# Designing a minibinder against YbeY

How does a small protein hold on to a surface that is oily in one place and polar in the next? This site on the endoribonuclease YbeY, from Actinomycetota, has an exposed strand lined with hydrophobic side chains, a cluster of histidines, and a rim carrying both positive and negative charges. A binder has to cover the nonpolar parts while offering partners to any polar groups it buries.

The target sequence is: MTVQIIDEQGSPVDHGLLGRLAGGVLAGEGYGRNCLVDVTLVPEGQMAEMNFRHRGYRGPTDVLAFPLQVMEPGDGVAGGGESGPPLHLGDIVIAPDYVTRQAARVGTRLSEEMGLMVVHGVLHLLGYRHDSDSEAEVMEQRERRHLAREGLKRR

The 66-residue starting binder is: RSNGGYSYKIKKSKFPADPEKIEVTLEVFQGEKRVGPVFFPVPVDIEEDELNDFADLLAEYVYKNQ

Co-folded model of the target and the binder:
């Protein structure tokens, strides 16, 4: 299993969609089934509790991406099928309650906003950046491609 | 910034999907070794104190959970 969805909150979220999006990014970027990404869904208060001191604080963000490997765009060929445990590429932590408010603010659907956060986060785990205009254009094109496979648009 | 055997740097970039946000790259170091970046978007107008407070806690989390 290349993607694990760990749901620690109560809002309805389409786990299948998120799993397919994350797995699609891994496959589309050349990573095999011997790689693992965790996507954890948390209450927005718990996003602030990773801060340890601000219970009830609605933190400044809806998503955290934690790479656990040093990757560069195009490294996917190196993720071959070993017989051992999967290589853990990183974690994505998302607060669906926060994402819901962001979707309402910008006038998009929750599924599209959640999907964008997952795809964006996984691309960061794979070494994509947007520090320059050219890097940002590449990353945006990748986001559009991966979202489109599930019929989603990137805003 | 340095604290308890680690340090970190904050790098900011545009968040392409939302002009009202920027993306933060939080780079955590133990000596010269990069422990791992964290990526997260924040409002473009986030108060510097709020960002620094959040970064302090995230860097500690990253360092302790490596």

All structures here are computer models, and every outcome is a prediction made from them, not a measurement. Each trial mutates the baseline, meaning the best binder so far, and is compared with it.

1. What happens when A17→R, E23→R and P37→N go in together? Predicted affinity is far lower, and the model cannot place the binder reliably. In the baseline, the backbone of loop residue A17 hydrogen-bonds to the target's R155, and strand residue P37 rests against its P67. E23, on another strand, hydrogen-bonds to the target's H120, H124 and H130. Reversing that charge is a plausible cause, but the three mutations cannot be separated. The baseline stays.

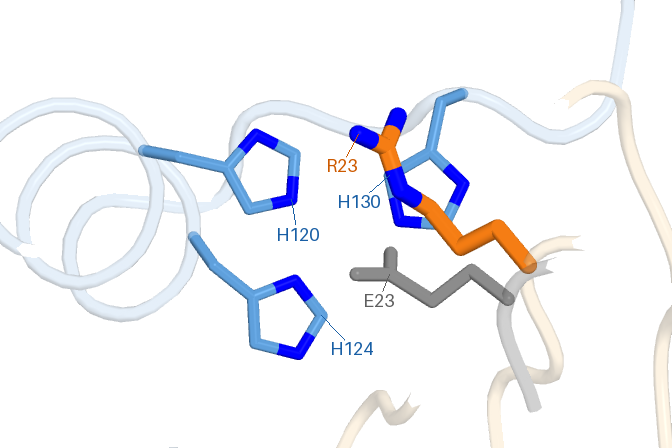
E23→R beside H120, H124 and H130, with the old side chain in gray, the new one in orange and target residues in blue. These views use one predicted model apiece and draw its polar contacts as dashes; the text goes by what most predictions agree on, which may be fewer bonds.

2. How does the binder's helix take L57→M and L58→E? The modelled interface is about as good as before, so neither is kept. L57 only grazes the target, whereas methionine reaches its A48. L58 lies against the target's L64 and F66, and glutamate retains only L64. A small gain may offset a small loss, or both may matter little.

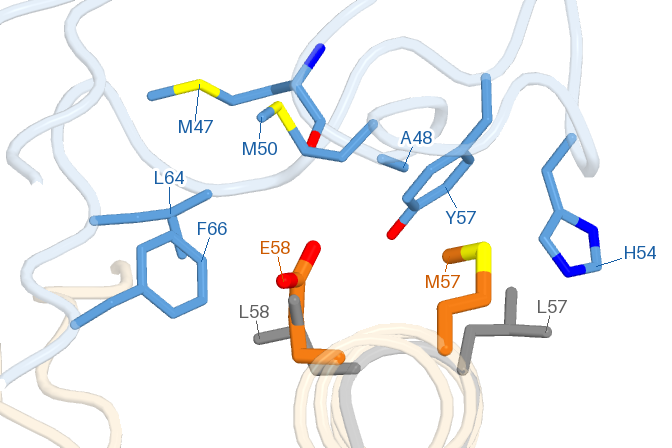
L57→M and L58→E, with target residues including A48, L64 and F66.

3. What about E23→D, F40→E and L57→F? The modelled interface deteriorates sharply, leaving no trustworthy arrangement of the two proteins. Aspartate keeps E23's charge but has less reach toward the target's histidines. F40→E puts a charge where a strand phenylalanine covered the target's T61 and L64, and L57→F adds bulk at the interface's edge. Any of these could contribute, and all are discarded.

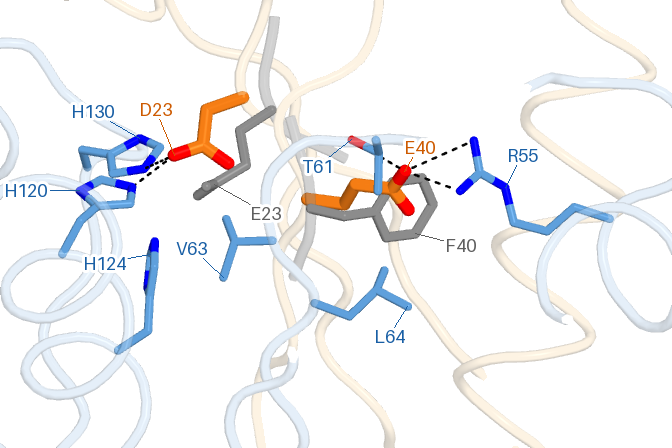
E23→D and F40→E, with target residues including T61, L64, H120, H124 and H130.

4. Do S13→T and F15→M make a difference? Predicted affinity hardly moves. On its strand, the binder's S13 hydrogen-bonds to the target's H130; threonine leans on that ring and bonds to D131 instead. In the following loop, methionine gives up F15's contact with the target's M117 and H120. The binder's K21 also loses its links to D62 and Q102 on the target. The contacts don't explain why this costs so little, and the baseline stands.

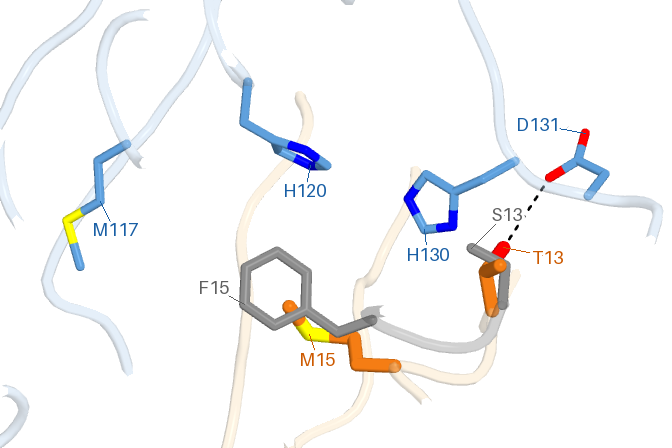
S13→T and F15→M near the target's M117, H120, H130 and D131.

5. What does V62→I do in the binder's helix? It leaves predicted affinity essentially unchanged and is not adopted. Both branched side chains touch the target's F66, but the binder's neighbouring Y61 loses contact with that ring. The extra carbon may simply redistribute the packing.

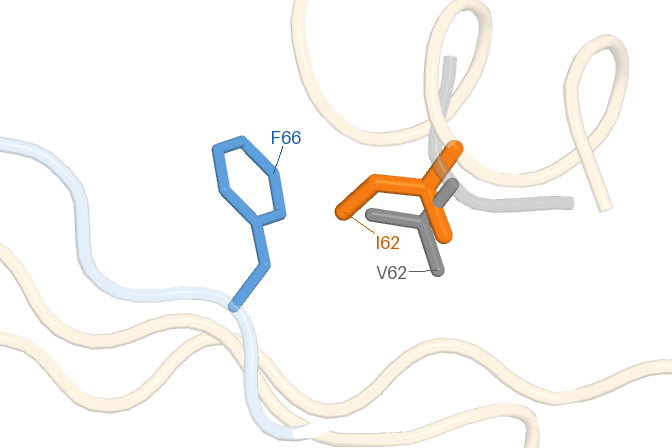
V62→I next to the target's F66.

6. And P43→A, on a binder strand? The modelled interface neither improves nor deteriorates appreciably. Proline meets the target's P60, while alanine has no lasting partner. Hydrogen bonds from the binder's K21 and E50 to the target's Q102 and Y57 also disappear, suggesting that these contacts carry little weight. Proline stays.

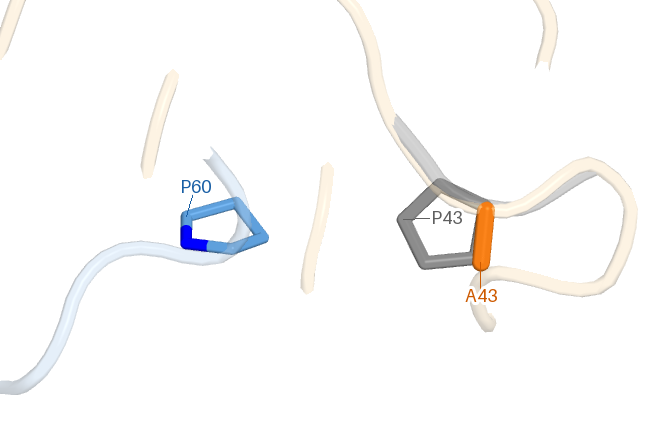
P43→A next to the target's P60.

7. What comes of E23→P alone? Predicted affinity is much lower, and no dependable complex emerges. Proline cannot replace the carboxylate's hydrogen bonds to the target's histidines, and its ring may also distort the binder's strand. This isolates position 23 as sensitive, without saying which effect matters more. Glutamate remains.

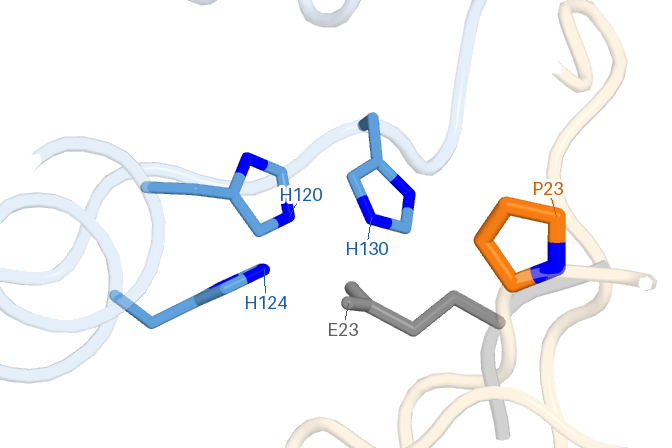
E23→P with the target's H120, H124 and H130.

8. How do V38→Y and I46→M fare? The modelled interface deteriorates, and both are dropped. The binder's strand residue V38 touches the target's L64 and F66, but tyrosine keeps only F66, and the binder's Y61 and V62 lose that ring. In the loop, methionine gives up I46's contact with the target's P60. The hydrogen bond from binder E50 to target Y57 goes too. Crowding by tyrosine is plausible, though either mutation could be responsible.

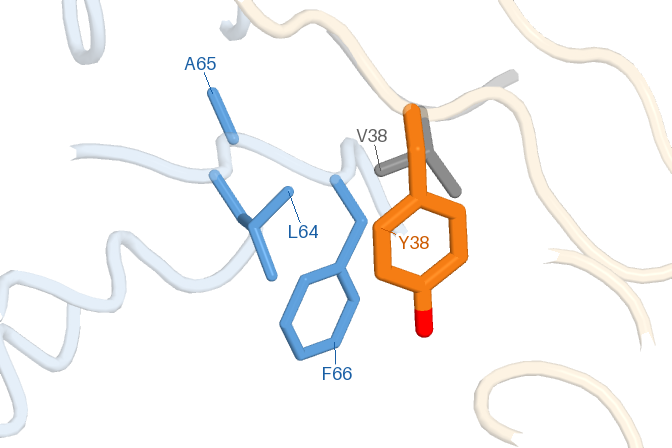
V38→Y beside the target's L64, A65 and F66.

9. What is the effect of E23→F? Predicted affinity is again far lower, with the binder's placement uncertain, so the baseline holds. Phenylalanine generally suits strands, but its ring cannot reproduce E23's hydrogen bonds to the target's histidines. Together with the proline result, this points to a need for glutamate's particular chemistry and reach.

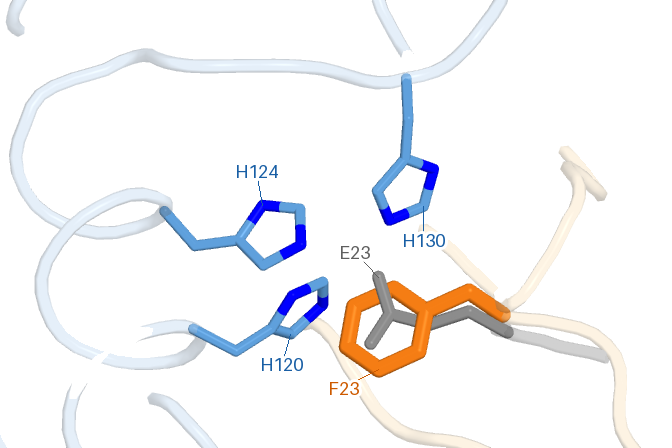
E23→F with the target's H120, H124 and H130.

10. Does P37→M change anything? The modelled interface improves, and M37 enters the baseline. Both side chains touch the target's P67, so the partner alone does not explain the gain. Flexible methionine may fit that ring more closely, or replacing proline may relax the binder strand that pairs with the target's backbone.

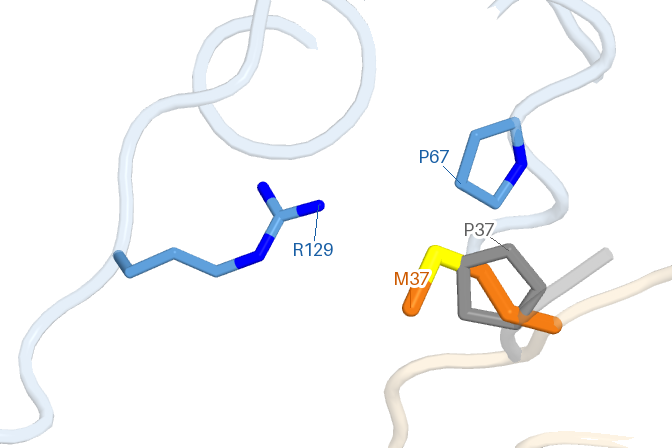
P37→M near the target's P67 and R129.

11. What follows from K21→R and P41→L, on two binder strands? Predicted affinity is higher, and both are carried forward. In this baseline K21 hydrogen-bonds to the target's Q102. Arginine lies against Q102 and forms salt bridges with the target's D62 and E113, despite the nearby positive charges of R105 and R155. Leucine preserves P41's backbone hydrogen bond to the target's T61 and its contact with V63, and also reaches M117. Better charge pairing and added hydrophobic burial could each help; neither is tested alone.

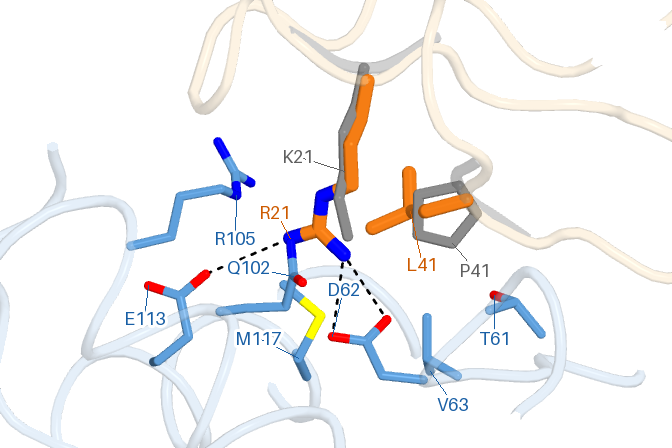
K21→R and P41→L, with target residues including D62, V63, E113 and M117.

12. What does the charge reversal E20→R do in a binder loop? There is no real change in predicted affinity, and it is not retained. E20 forms a salt bridge with the target's R105. Arginine still lies alongside R105, now with like charges close together. Water may screen these charges enough to make the pairing unimportant.

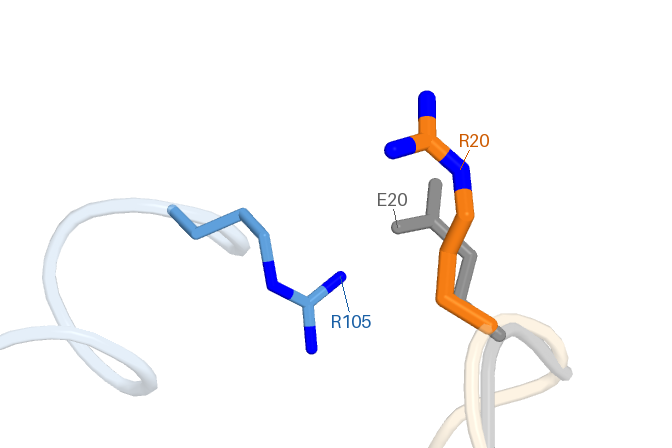
E20→R beside the target's R105.

13. How about E20→G with L57→I? The modelled interface holds level, so the baseline is unaltered. Glycine loses the salt bridge and scarcely brushes the target's R105, again suggesting that the bridge is dispensable. The binder's L57 touches the target's N51 and F52 in this baseline, and isoleucine keeps only F52.

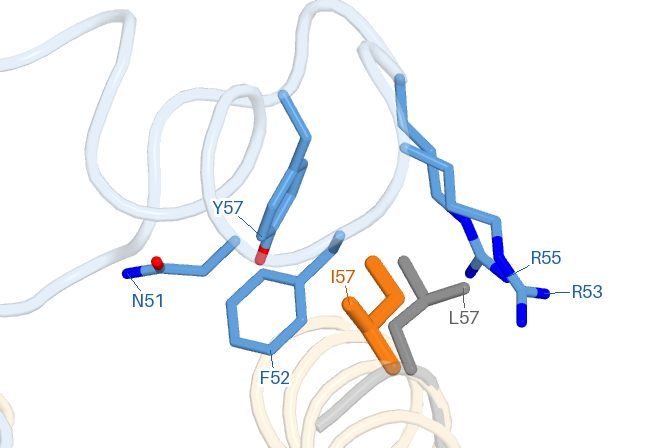
L57→I, with target residues including N51 and F52.

14. Where do F39→M and F54→I lead? Predicted affinity is lower, and neither is kept. On the binder's strand, methionine preserves F39's backbone pairing with the target's A65 and its contacts with P67 and H124, but loses R129. In the helix, F54 spans the target's P60, T61 and L64, whereas isoleucine meets G59 and P60. Neighbouring contacts shift as well. The broad aromatic rings probably cover these surfaces better, though the loss cannot be assigned to either one.

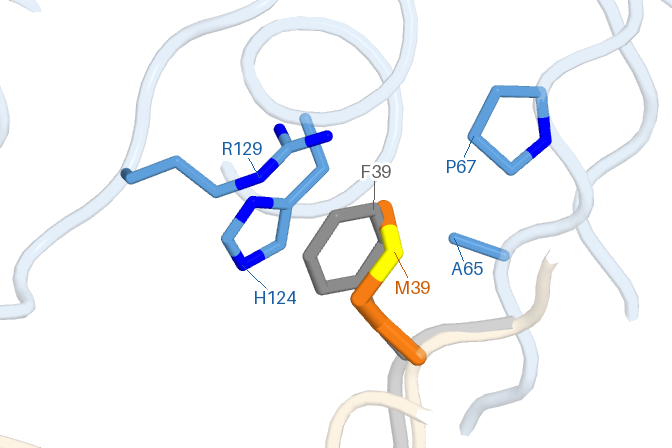
F39→M with the target's A65, P67, H124 and R129.

15. What happens with G4→P, L57→I and V62→I combined? The modelled interface improves, and all three join the baseline. The binder's I57 touches the target's M50 and N51, where leucine touched N51 and F52, and I62 still meets the target's F66. Loop position 4 has no persistent target contact before or after, although proline might stiffen the binder. Each isoleucine appeared earlier without a gain, but on different backgrounds, so the source of the improvement is unresolved.

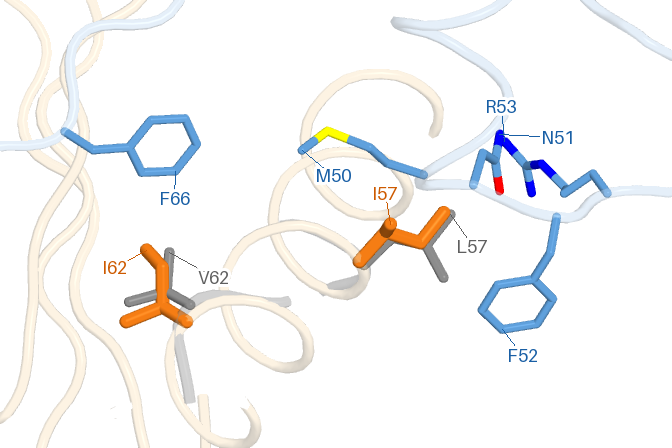
L57→I and V62→I, with target residues including M50, N51, F52 and F66.

16. What does E60→F do on the binder's helix? Predicted affinity stays about the same, and the mutation is left out. Neither side chain engages the target consistently, so the ring seems to have nothing to bury itself against. Elsewhere, the binder's E50 loses contact with the target's Y57.

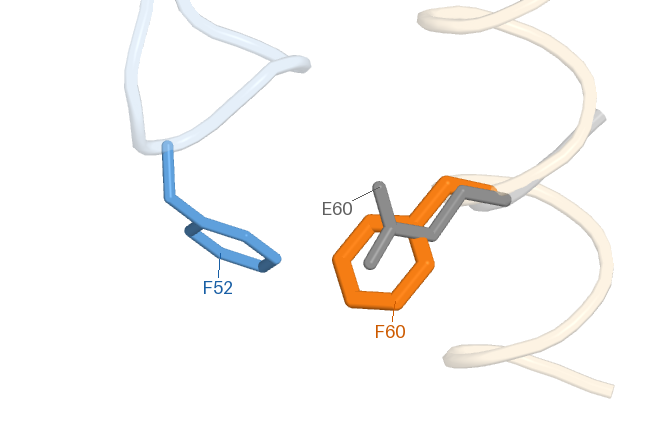
E60→F with the target's F52.

The best design is the one from trial 15, carrying G4→P, K21→R, P37→M, P41→L, L57→I and V62→I. Its predicted affinity is far higher than the starting binder's, and its interface is modelled with confidence.

Its sequence is: RSNPGYSYKIKKSKFPADPERIEVTLEVFQGEKRVGMVFFLVPVDIEEDELNDFADILAEYIYKNQ

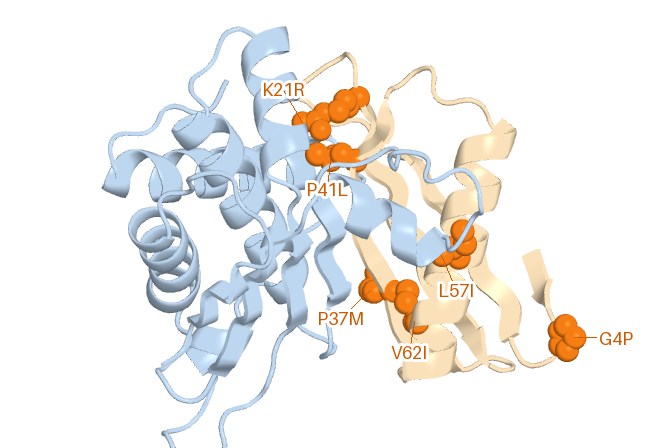
The final complex, with the target in pale blue, the binder in pale orange and side chains that differ from the start as orange spheres.

So what does this target want? Above all, the predictions favor glutamate at binder position 23, facing the target's H120, H124 and H130. Every design that replaces it fares far worse in the models, including those with proline or phenylalanine as the only mutation.

They also favor a hydrophobic binder strand alongside the target's residues 61–67, with M37, a compact V38, aromatic F39 and F40, and L41 reaching toward the target's M117. The binder's helix extends this cover, with F54 over the target's P60 and L64, and isoleucines at 57 and 62. At position 21, arginine can pair with the target's D62 and E113. Of these preferences, only M37 rests on a gain from a single mutation.

The combined trials caution against bulk at binder position 38, a charge at 40, and giving up the rings at 39 and 54. Changing the charge at 20, or adding a ring at 60 where it has no steady partner, brings no predicted benefit.